Scientist: The target is a four-helix bundle copper-binding protein from Priestia, possibly one domain of a longer chain.
Target sequence: MTKQECLKALRQCLAACNTCYTECLKEKDINHMRECIKTDRQCAMIVSLTMKTIELEGSFVKETCELCAMVCDQCAKECEKHDPPHCKECAQACKVCAAACRELVA
Starting binder, a minibinder: MDDSAIARAIYRLFKAFVKQFARQFRRSRRSDDGHRSDEEEDEYLFDNYESQMEILLQVVPSMDPEIADQFRSLLRMFRQMRRRQ

Computed backbone of the complex, before any changes:
Amino acid sequence: MTKQECLKALRQCLAACNTCYTECLKEKDINHMRECIKTDRQCAMIVSLTMKTIELEGSFVKETCELCAMVCDQCAKECEKHDPPHCKECAQACKVCAAACRELVA
Amino acid sequence: MDDSAIARAIYRLFKAFVKQFARQFRRSRRSDDGHRSDEEEDEYLFDNYESQMEILLQVVPSMDPEIADQFRSLLRMFRQMRRRQ
């Protein structure tokens, strides 16, 4: 796993989480989507941190990627519970991102 | 992993970074030899970490308010050390 391949997965995951967040807010029953909305926002923030840590070659890249992978797994698990295509797409992007982060620092 | 566990992991990560910065800061104060290019690269990295802590403070309070208080104190300490550099 190269740095650039991992960054691509992180960018795609960030985009998917942001799309899922905004589309969930458009649902007529927003209360049904509350946990998904929350995990999308949390995941997007940690993915952004991870991208910047890798790009800047900062200290603690391994620890940051491990945290990111765990948060992405949690987000994927929550998004899988929901039927809309943006939730399924987000779950898949989070799974790919978690795997990429773990492989980068393995 | 629940919200409090994630918040604690975030805090531990940045606490470790700030401790590393504090050690580097003490060594820099003892040295007469400062490298301009090294300082500029370090400043970009430190600006990024400071900005990341500010961004994360938008979400950490809803995850764990006690950790948020500790994180705010950590950010304030980091800013104070940077001003003295």
Structures and binding effects here are all computed, not measured, and they may be wrong.

Scientist: Take the mutant L13W + Q52E. On the binder's helix 1, L13 packs against the target's F60 and T64. On helix 2, Q52 lies against the target's L49 and K52. How does the pair fare?

Colleague: It is strongly disfavored by the calculation, so the starting design remains the best design so far. The model finds no dependable placement for this binder, so there are no new contacts to read. One possible reason is size: tryptophan is much bulkier than leucine and may not fit where L13 sits. The two swaps come together, so neither can be blamed alone.

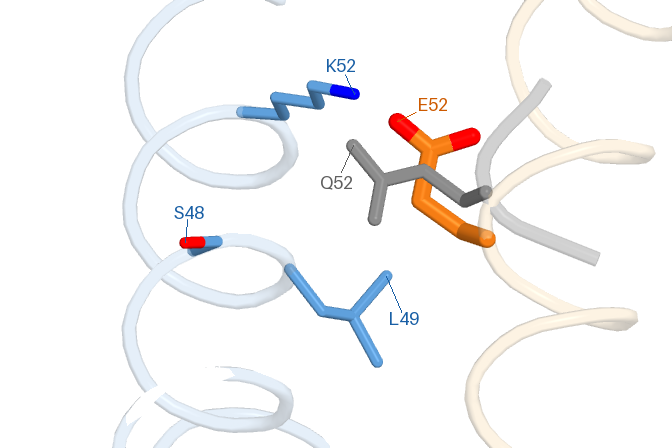
Q52E, with the target's S48, L49 and K52; the old side chain is gray, the new one orange and the target's residues blue. Only one of the repeated predictions is pictured each time, with dashes for its possible hydrogen bonds; the text follows the consensus of the predictions, so the two can differ.

Scientist: Next, A9W + L45R. A9, on helix 1, makes only marginal contact with the target's L67, while L45, on helix 2, packs against the target's L56. What happens with a large aromatic at one and a positive charge at the other?

Colleague: The calculation strongly disfavors this mutant too, and the best design so far is unchanged. Again the binder has no reliable position on the target. L45R plausibly hurts by putting a charge where a greasy side chain met the target's leucine, but the role of A9W can't be separated from it.

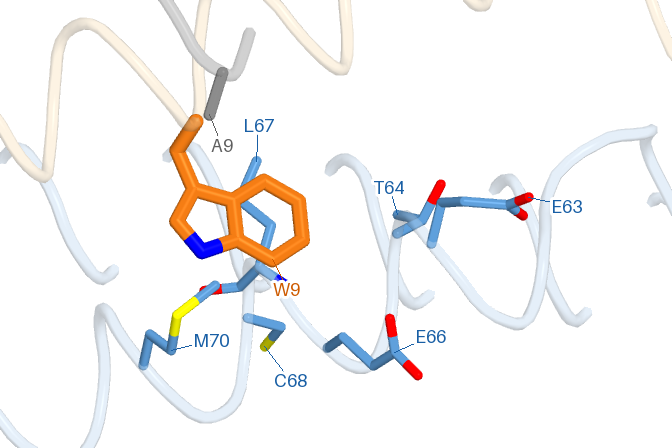
A9W laid onto the earlier design's pose, with the target's E63, T64, E66, L67, C68 and M70.

Scientist: Now four swaps: M1F + D3Q + L13M + S62W. M1, in the loop before helix 1, packs on the target's M70, and its backbone hydrogen-bonds to the target's Q74. D3 forms a salt bridge with the target's K38, L13 touches F60 and T64, and S62, on helix 2, has no steady partner. Does the set help?

Colleague: No, it is disfavored by a wide margin, and the starting design stays in front. The predicted complex is too uncertain to show what the new residues touch. Losing the negative charge of D3, which pairs with the target's K38, may contribute. With four changes at once, that is only a suspicion.

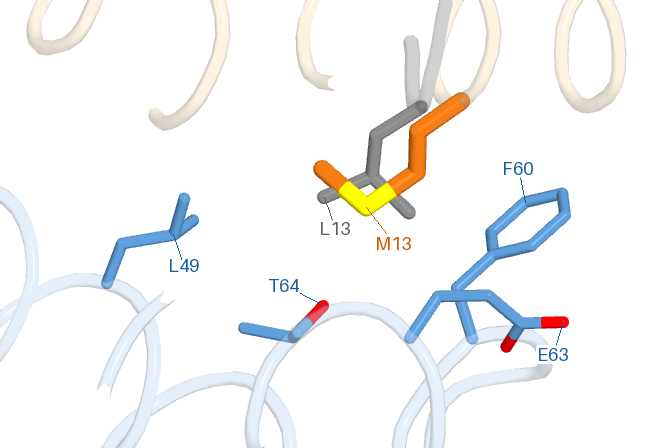
L13M, with the target's L49, F60, E63 and T64.

Scientist: And D3N + A9F + L13A + Q52M? The old residues are familiar: D3 pairs with K38, A9 grazes L67, L13 packs on F60 and T64, and Q52 lies against L49 and K52.

Colleague: Also strongly disfavored by the calculation, with no trustworthy pose, so nothing is carried forward. L13A trims a greasy side chain that covers the target's F60, which could weaken the predicted packing. The other three swaps may matter as much.

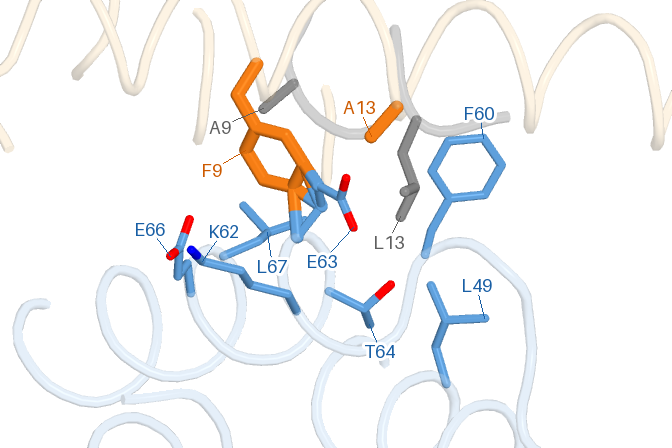
L13A and A9F, with the target's L49, F60, K62, E63, T64, E66 and L67.

Scientist: The next mutant stays on helix 1: R8A + A9R + F17Y + Q24K. R8 and Q24 have no steady contact, A9 only grazes L67, and F17 packs on the target's F60.

Colleague: This one is favored by the calculation and becomes the best design so far, with all four swaps kept. R9 forms a salt bridge with the target's E66 and packs on M70. Y17 still stacks its ring against F60, while A8 and K24 touch nothing steadily. Nearby, D3 now hydrogen-bonds to Q74, I6 reaches M70, and I10 trades I46 for L67; L13 loses T64 and F14 loses L49. The likeliest helper is the opposite charge R9 offers E66, though the four swaps are not separated.

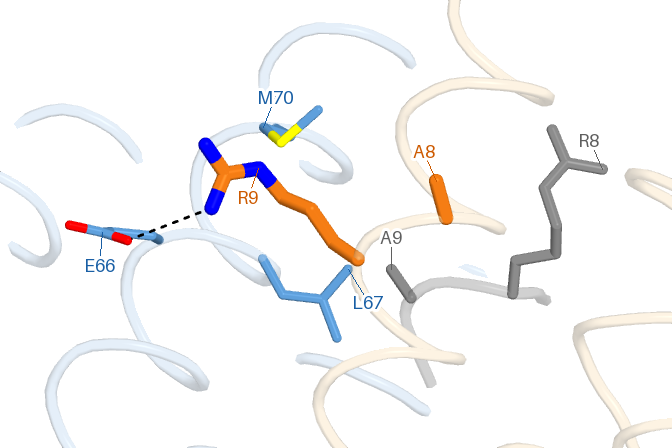
A9R and R8A, with the target's E66, L67 and M70.

Scientist: On that background, Q52D + V60G. Q52 now packs on the target's L49 and hydrogen-bonds to T53. V60, also on helix 2, has no steady contact.

Colleague: Strongly favored, and both swaps are carried forward. D52 keeps its packing on L49, gives up T53 and gains a salt bridge with the target's K52. G60 still touches nothing. V59 next door picks up I46, while Y44 lets go of L56. The new charge pair is a reasonable explanation, but Q52E would also place a negative charge there and sits in a failing mutant, so charge alone doesn't settle it.

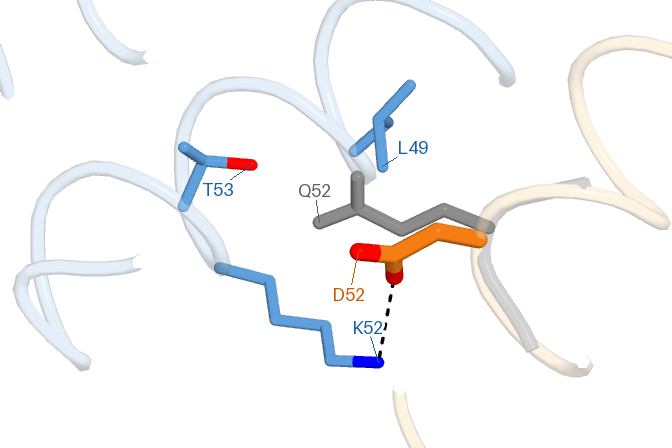
Q52D, with the target's L49, K52 and T53.

Scientist: What about D2Y + M63T? D2, near the start of helix 1, has no steady contact. M63, toward the end of helix 2, packs on the target's Q42.

Colleague: The calculation strongly disfavors it, so D2 and M63 stay. Y2 does reach Q42, but T63 touches nothing steadily. D3 loses its hydrogen bond to Q74, Q20 loses the one to S59, and the S62 backbone loses the one to K38. N48 and S51 gain contacts with K52. Threonine is shorter than methionine, which may explain the loss at 63.

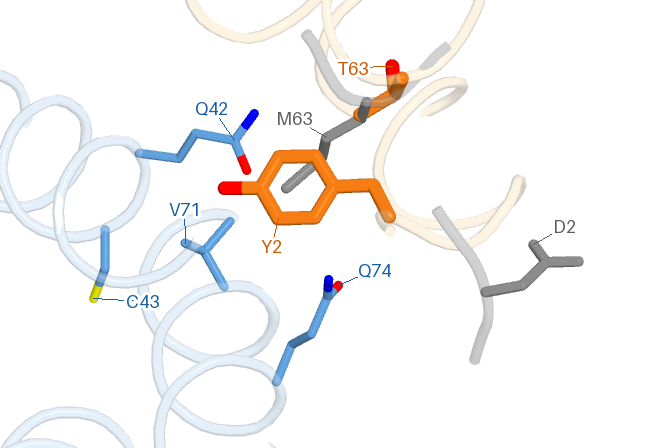
D2Y and M63T, with the old binder laid onto the new pose and the target's Q42, C43, V71 and Q74.

Scientist: Then R9N + A16L. R9 pairs with the target's E66 and packs on L67 and M70; A16, in the middle of helix 1, packs on F60.

Colleague: Strongly disfavored, with no dependable pose, and the best design so far holds. Asparagine carries no charge to pair with E66, a likely part of the problem. The larger leucine at 16 could be another part, and this mutant can't tell them apart.

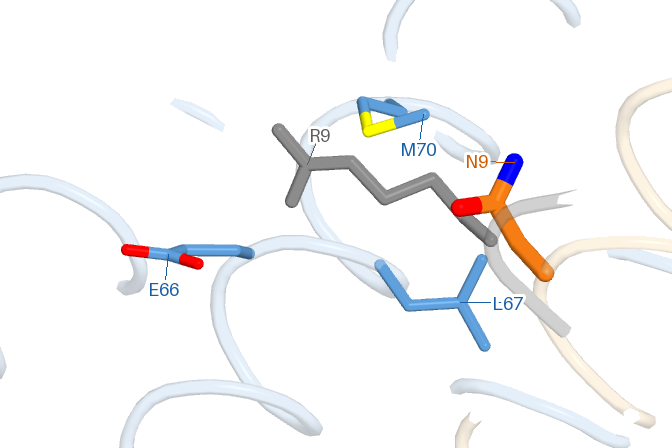
R9N, with the target's E66, L67 and M70.

Scientist: Another set of four: I10V + A16R + I55K + M63D. I10 packs on the target's L67, A16 on F60, I55 on M45 and L49, and M63 on Q42.

Colleague: It fares very badly in the calculation, and none of it is kept. The binder's placement can't be trusted, so the new contacts are unknown. Three of the swaps put charge where uncharged side chains face the target, and I55K does so against the greasy M45 and L49. That probably costs predicted binding, though the share of each is unclear.

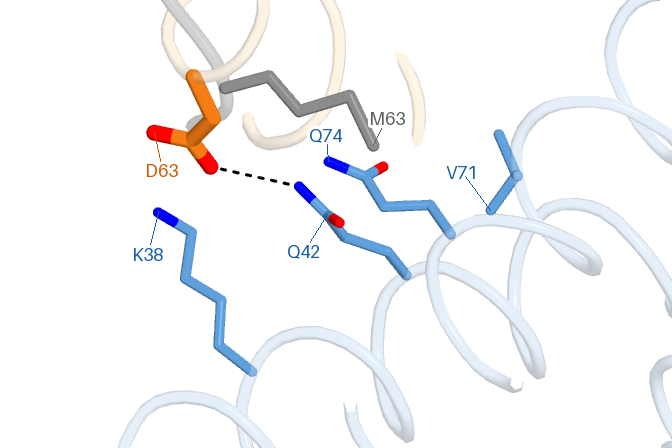
M63D, with the target's K38, Q42, V71 and Q74.

Scientist: A smaller change: A16G + S51N. A16 packs on F60, and S51, on helix 2, only skims the target's K52.

Colleague: Neither favored nor disfavored; the calculation sees about the same binder, and the best design so far is left as it is. G16 has only a faint contact with F60, and N51 skims K52 much as serine does. A16 is already small, so little side chain is lost.

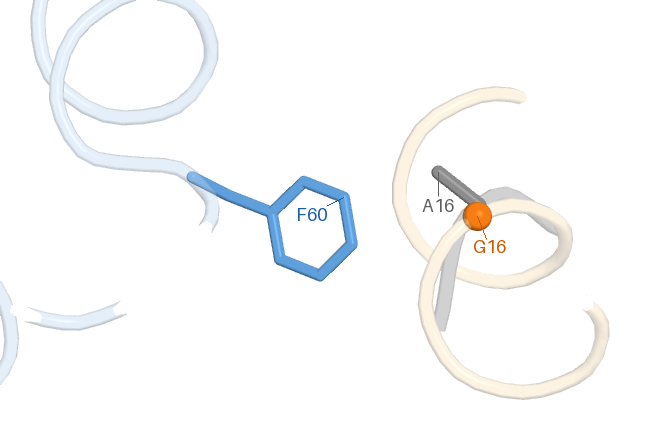
A16G, with the target's F60.

Scientist: Consider Y49L + I55M, both on helix 2. Y49 is only marginally in contact with S59, while I55 packs on M45 and L49.

Colleague: That mutant is strongly disfavored, and both original residues stay. The whole pose shifts. L49 of the binder just grazes the target's L49, and M55 keeps M45 but not L49. I6 loses M70, and D52 and L56 both lose the target's L49, while I10 gains Q42 and L13 gains L67. The shift also brings D3 close to the target's E35, and two negative charges side by side should be unfavorable.

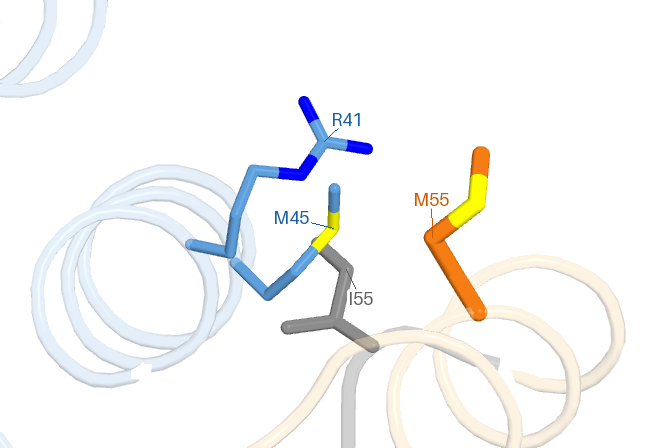
I55M, with the old binder laid onto the new pose and the target's R41 and M45.

Scientist: Does a large aromatic work at 9 now? The mutant is R9W + M63H. R9 holds E66 and packs on L67 and M70; M63 packs on Q42.

Colleague: It is disfavored by a large margin, so R9 and M63 remain. W9 is well occupied: it hydrogen-bonds to the backbone of the target's E63 and packs on E66, L67 and M70. H63 hardly meets K38, and S62 loses its hydrogen bonds to K38 and Q42. Tryptophan can't replace the charge pairing with E66, which may outweigh its extra contacts, but M63H could be just as responsible.

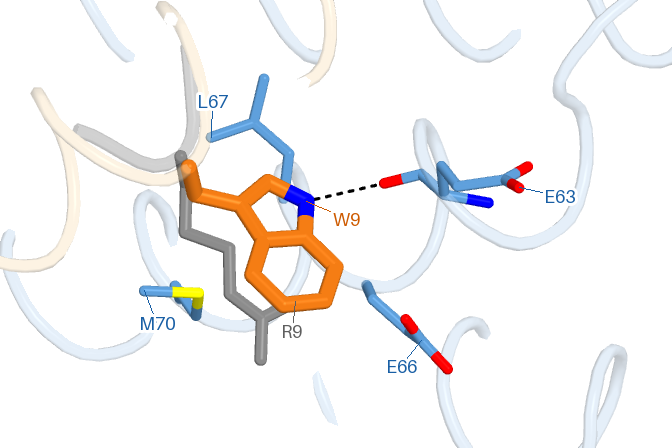
R9W, with the target's E63, E66, L67 and M70.

Scientist: Now D42L + P61S, at two helix 2 positions with no steady target contact.

Colleague: Favored by the calculation, and both swaps join the best design so far. Yet L42 and S61 still have no steady contact with the target, and nothing else at the interface changes noticeably. The contacts don't explain the gain.

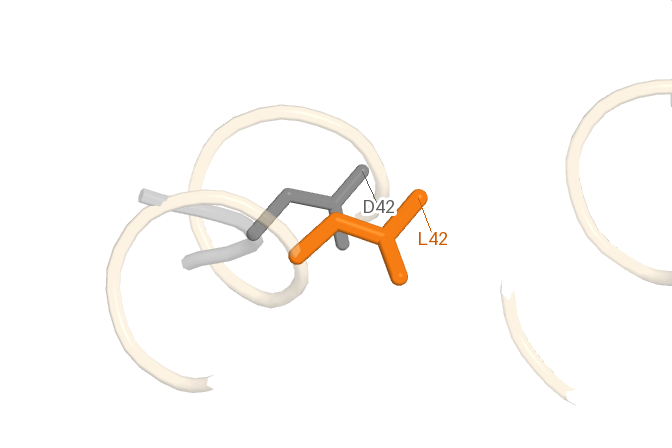
D42L, with no target residue close enough to be drawn.

Scientist: What do D3S + D32P do? D3 hydrogen-bonds to the target's Q74, and D32, in the loop between the helices, touches nothing steadily.

Colleague: The calculation is indifferent, and the mutant is not adopted. S3 keeps the hydrogen bond to Q74, and P32 stays clear of the target. Serine is also polar, which fits the lack of change.

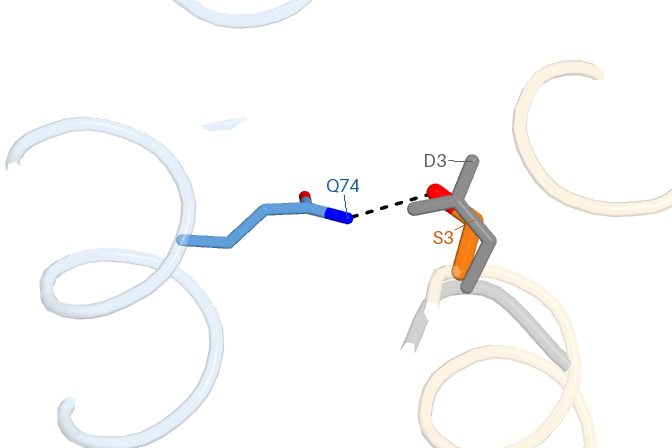
D3S, with the target's Q74.

Scientist: Two aromatics next: I10Y + M63F. I10 packs on L67, and M63 on Q42 and V71.

Colleague: Strongly disfavored, so I10 and M63 are retained. Oddly, Y10 touches more than isoleucine does, packing on I46, L67 and V71, and F63 keeps Q42 and V71. Against that, V59 loses I46 and the S62 backbone loses K38. Those losses look modest beside so large a drop, so the contacts explain it only in part.

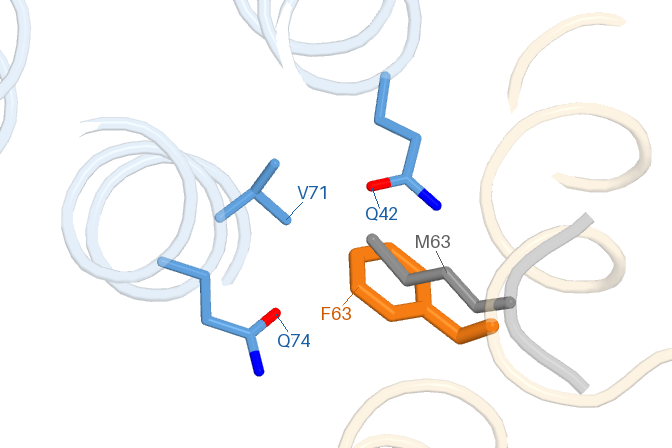
M63F, with the target's Q42, V71 and Q74.

Scientist: And Y49W + V59H? Y49 only brushes S59 and F60, while V59 packs on the target's Q42, M45 and I46.

Colleague: The calculation comes out strongly against it, and the best design so far stands. The pose shifts again. W49 packs on M45 and L49, and H59 ends up against I37. I10 gains Q42 and I46, and L13 gains T64, but I6 loses M70, R9 loses its salt bridge with E66, and D52 loses L49. Histidine is more polar than valine, so it probably suits the greasy M45 and I46 less well.

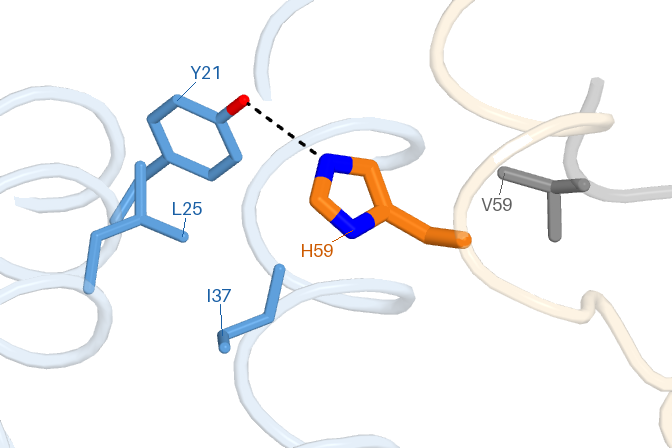
V59H, with the old binder laid onto the new pose and the target's Y21, L25 and I37.

Scientist: Finally, D2V + Q20D. D2 barely meets Q74; Q20, on helix 1, hydrogen-bonds to S59 and packs on F60.

Colleague: No real difference by the calculation, so neither swap is kept. V2 has no steady contact, and D20 loses S59 but still packs on F60. That remaining contact may be why the change costs so little.

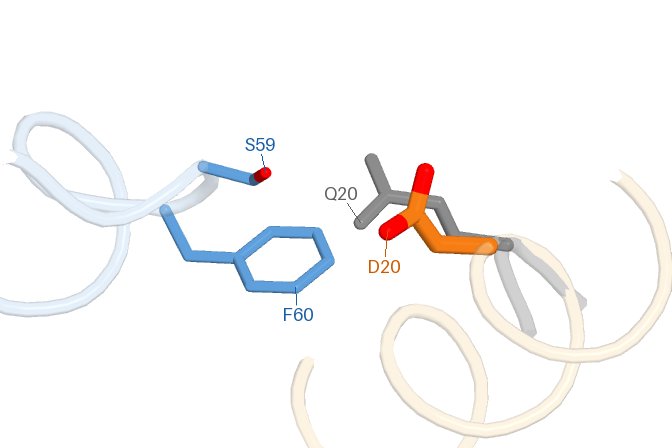
Q20D, with the target's S59 and F60.

Scientist: So which design ends up best?

Colleague: The one carrying R8A, A9R, F17Y, Q24K, Q52D, V60G, D42L and P61S. It is strongly favored over the starting design by the calculation, and its predicted interface is confident.
Final binder: MDDSAIAARIYRLFKAYVKQFARKFRRSRRSDDGHRSDEEELEYLFDNYESDMEILLQVGSSMDPEIADQFRSLLRMFRQMRRRQ

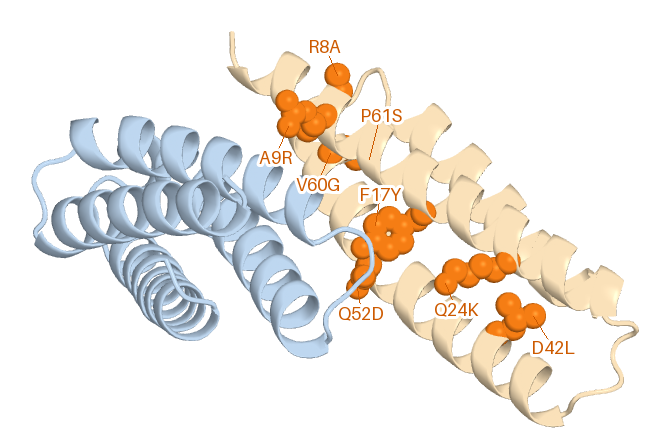
The whole final complex, with the target pale blue, the binder pale orange and the side chains that differ from the start as orange spheres.

Scientist: What does this target want from a binder, then?

Colleague: The predictions favor two helices with a greasy core and a few well-placed charges. On helix 1, I6, I10 and L13 supply medium-sized greasy side chains for the target's M70, L67 and F60, and every mutant that alters I10 or L13 is disfavored. Position 16 faces F60 and seems to want something small: glycine is tolerated, while leucine and arginine appear only in failing mutants. An aromatic at 17 also suits F60.

On helix 2, I55 and V59 cover the target's M45, with L49 and I46 beside it, and are best left greasy. M63 packs on Q42 and V71, and threonine, aspartate, histidine and phenylalanine all fail there, though always alongside another swap.

For charge, the predictions favor arginine at 9, facing E66, and aspartate at 52, facing K52. Position 3 needs a polar group for Q74 more than a charge, since serine does as well as aspartate in the later design.

What to avoid is charge against the greasy patch, and bulk added just to gain contacts: R9W and I10Y both touch more of the target, yet their mutants are disfavored. Since most swaps are tried in groups, these are leads to test one at a time.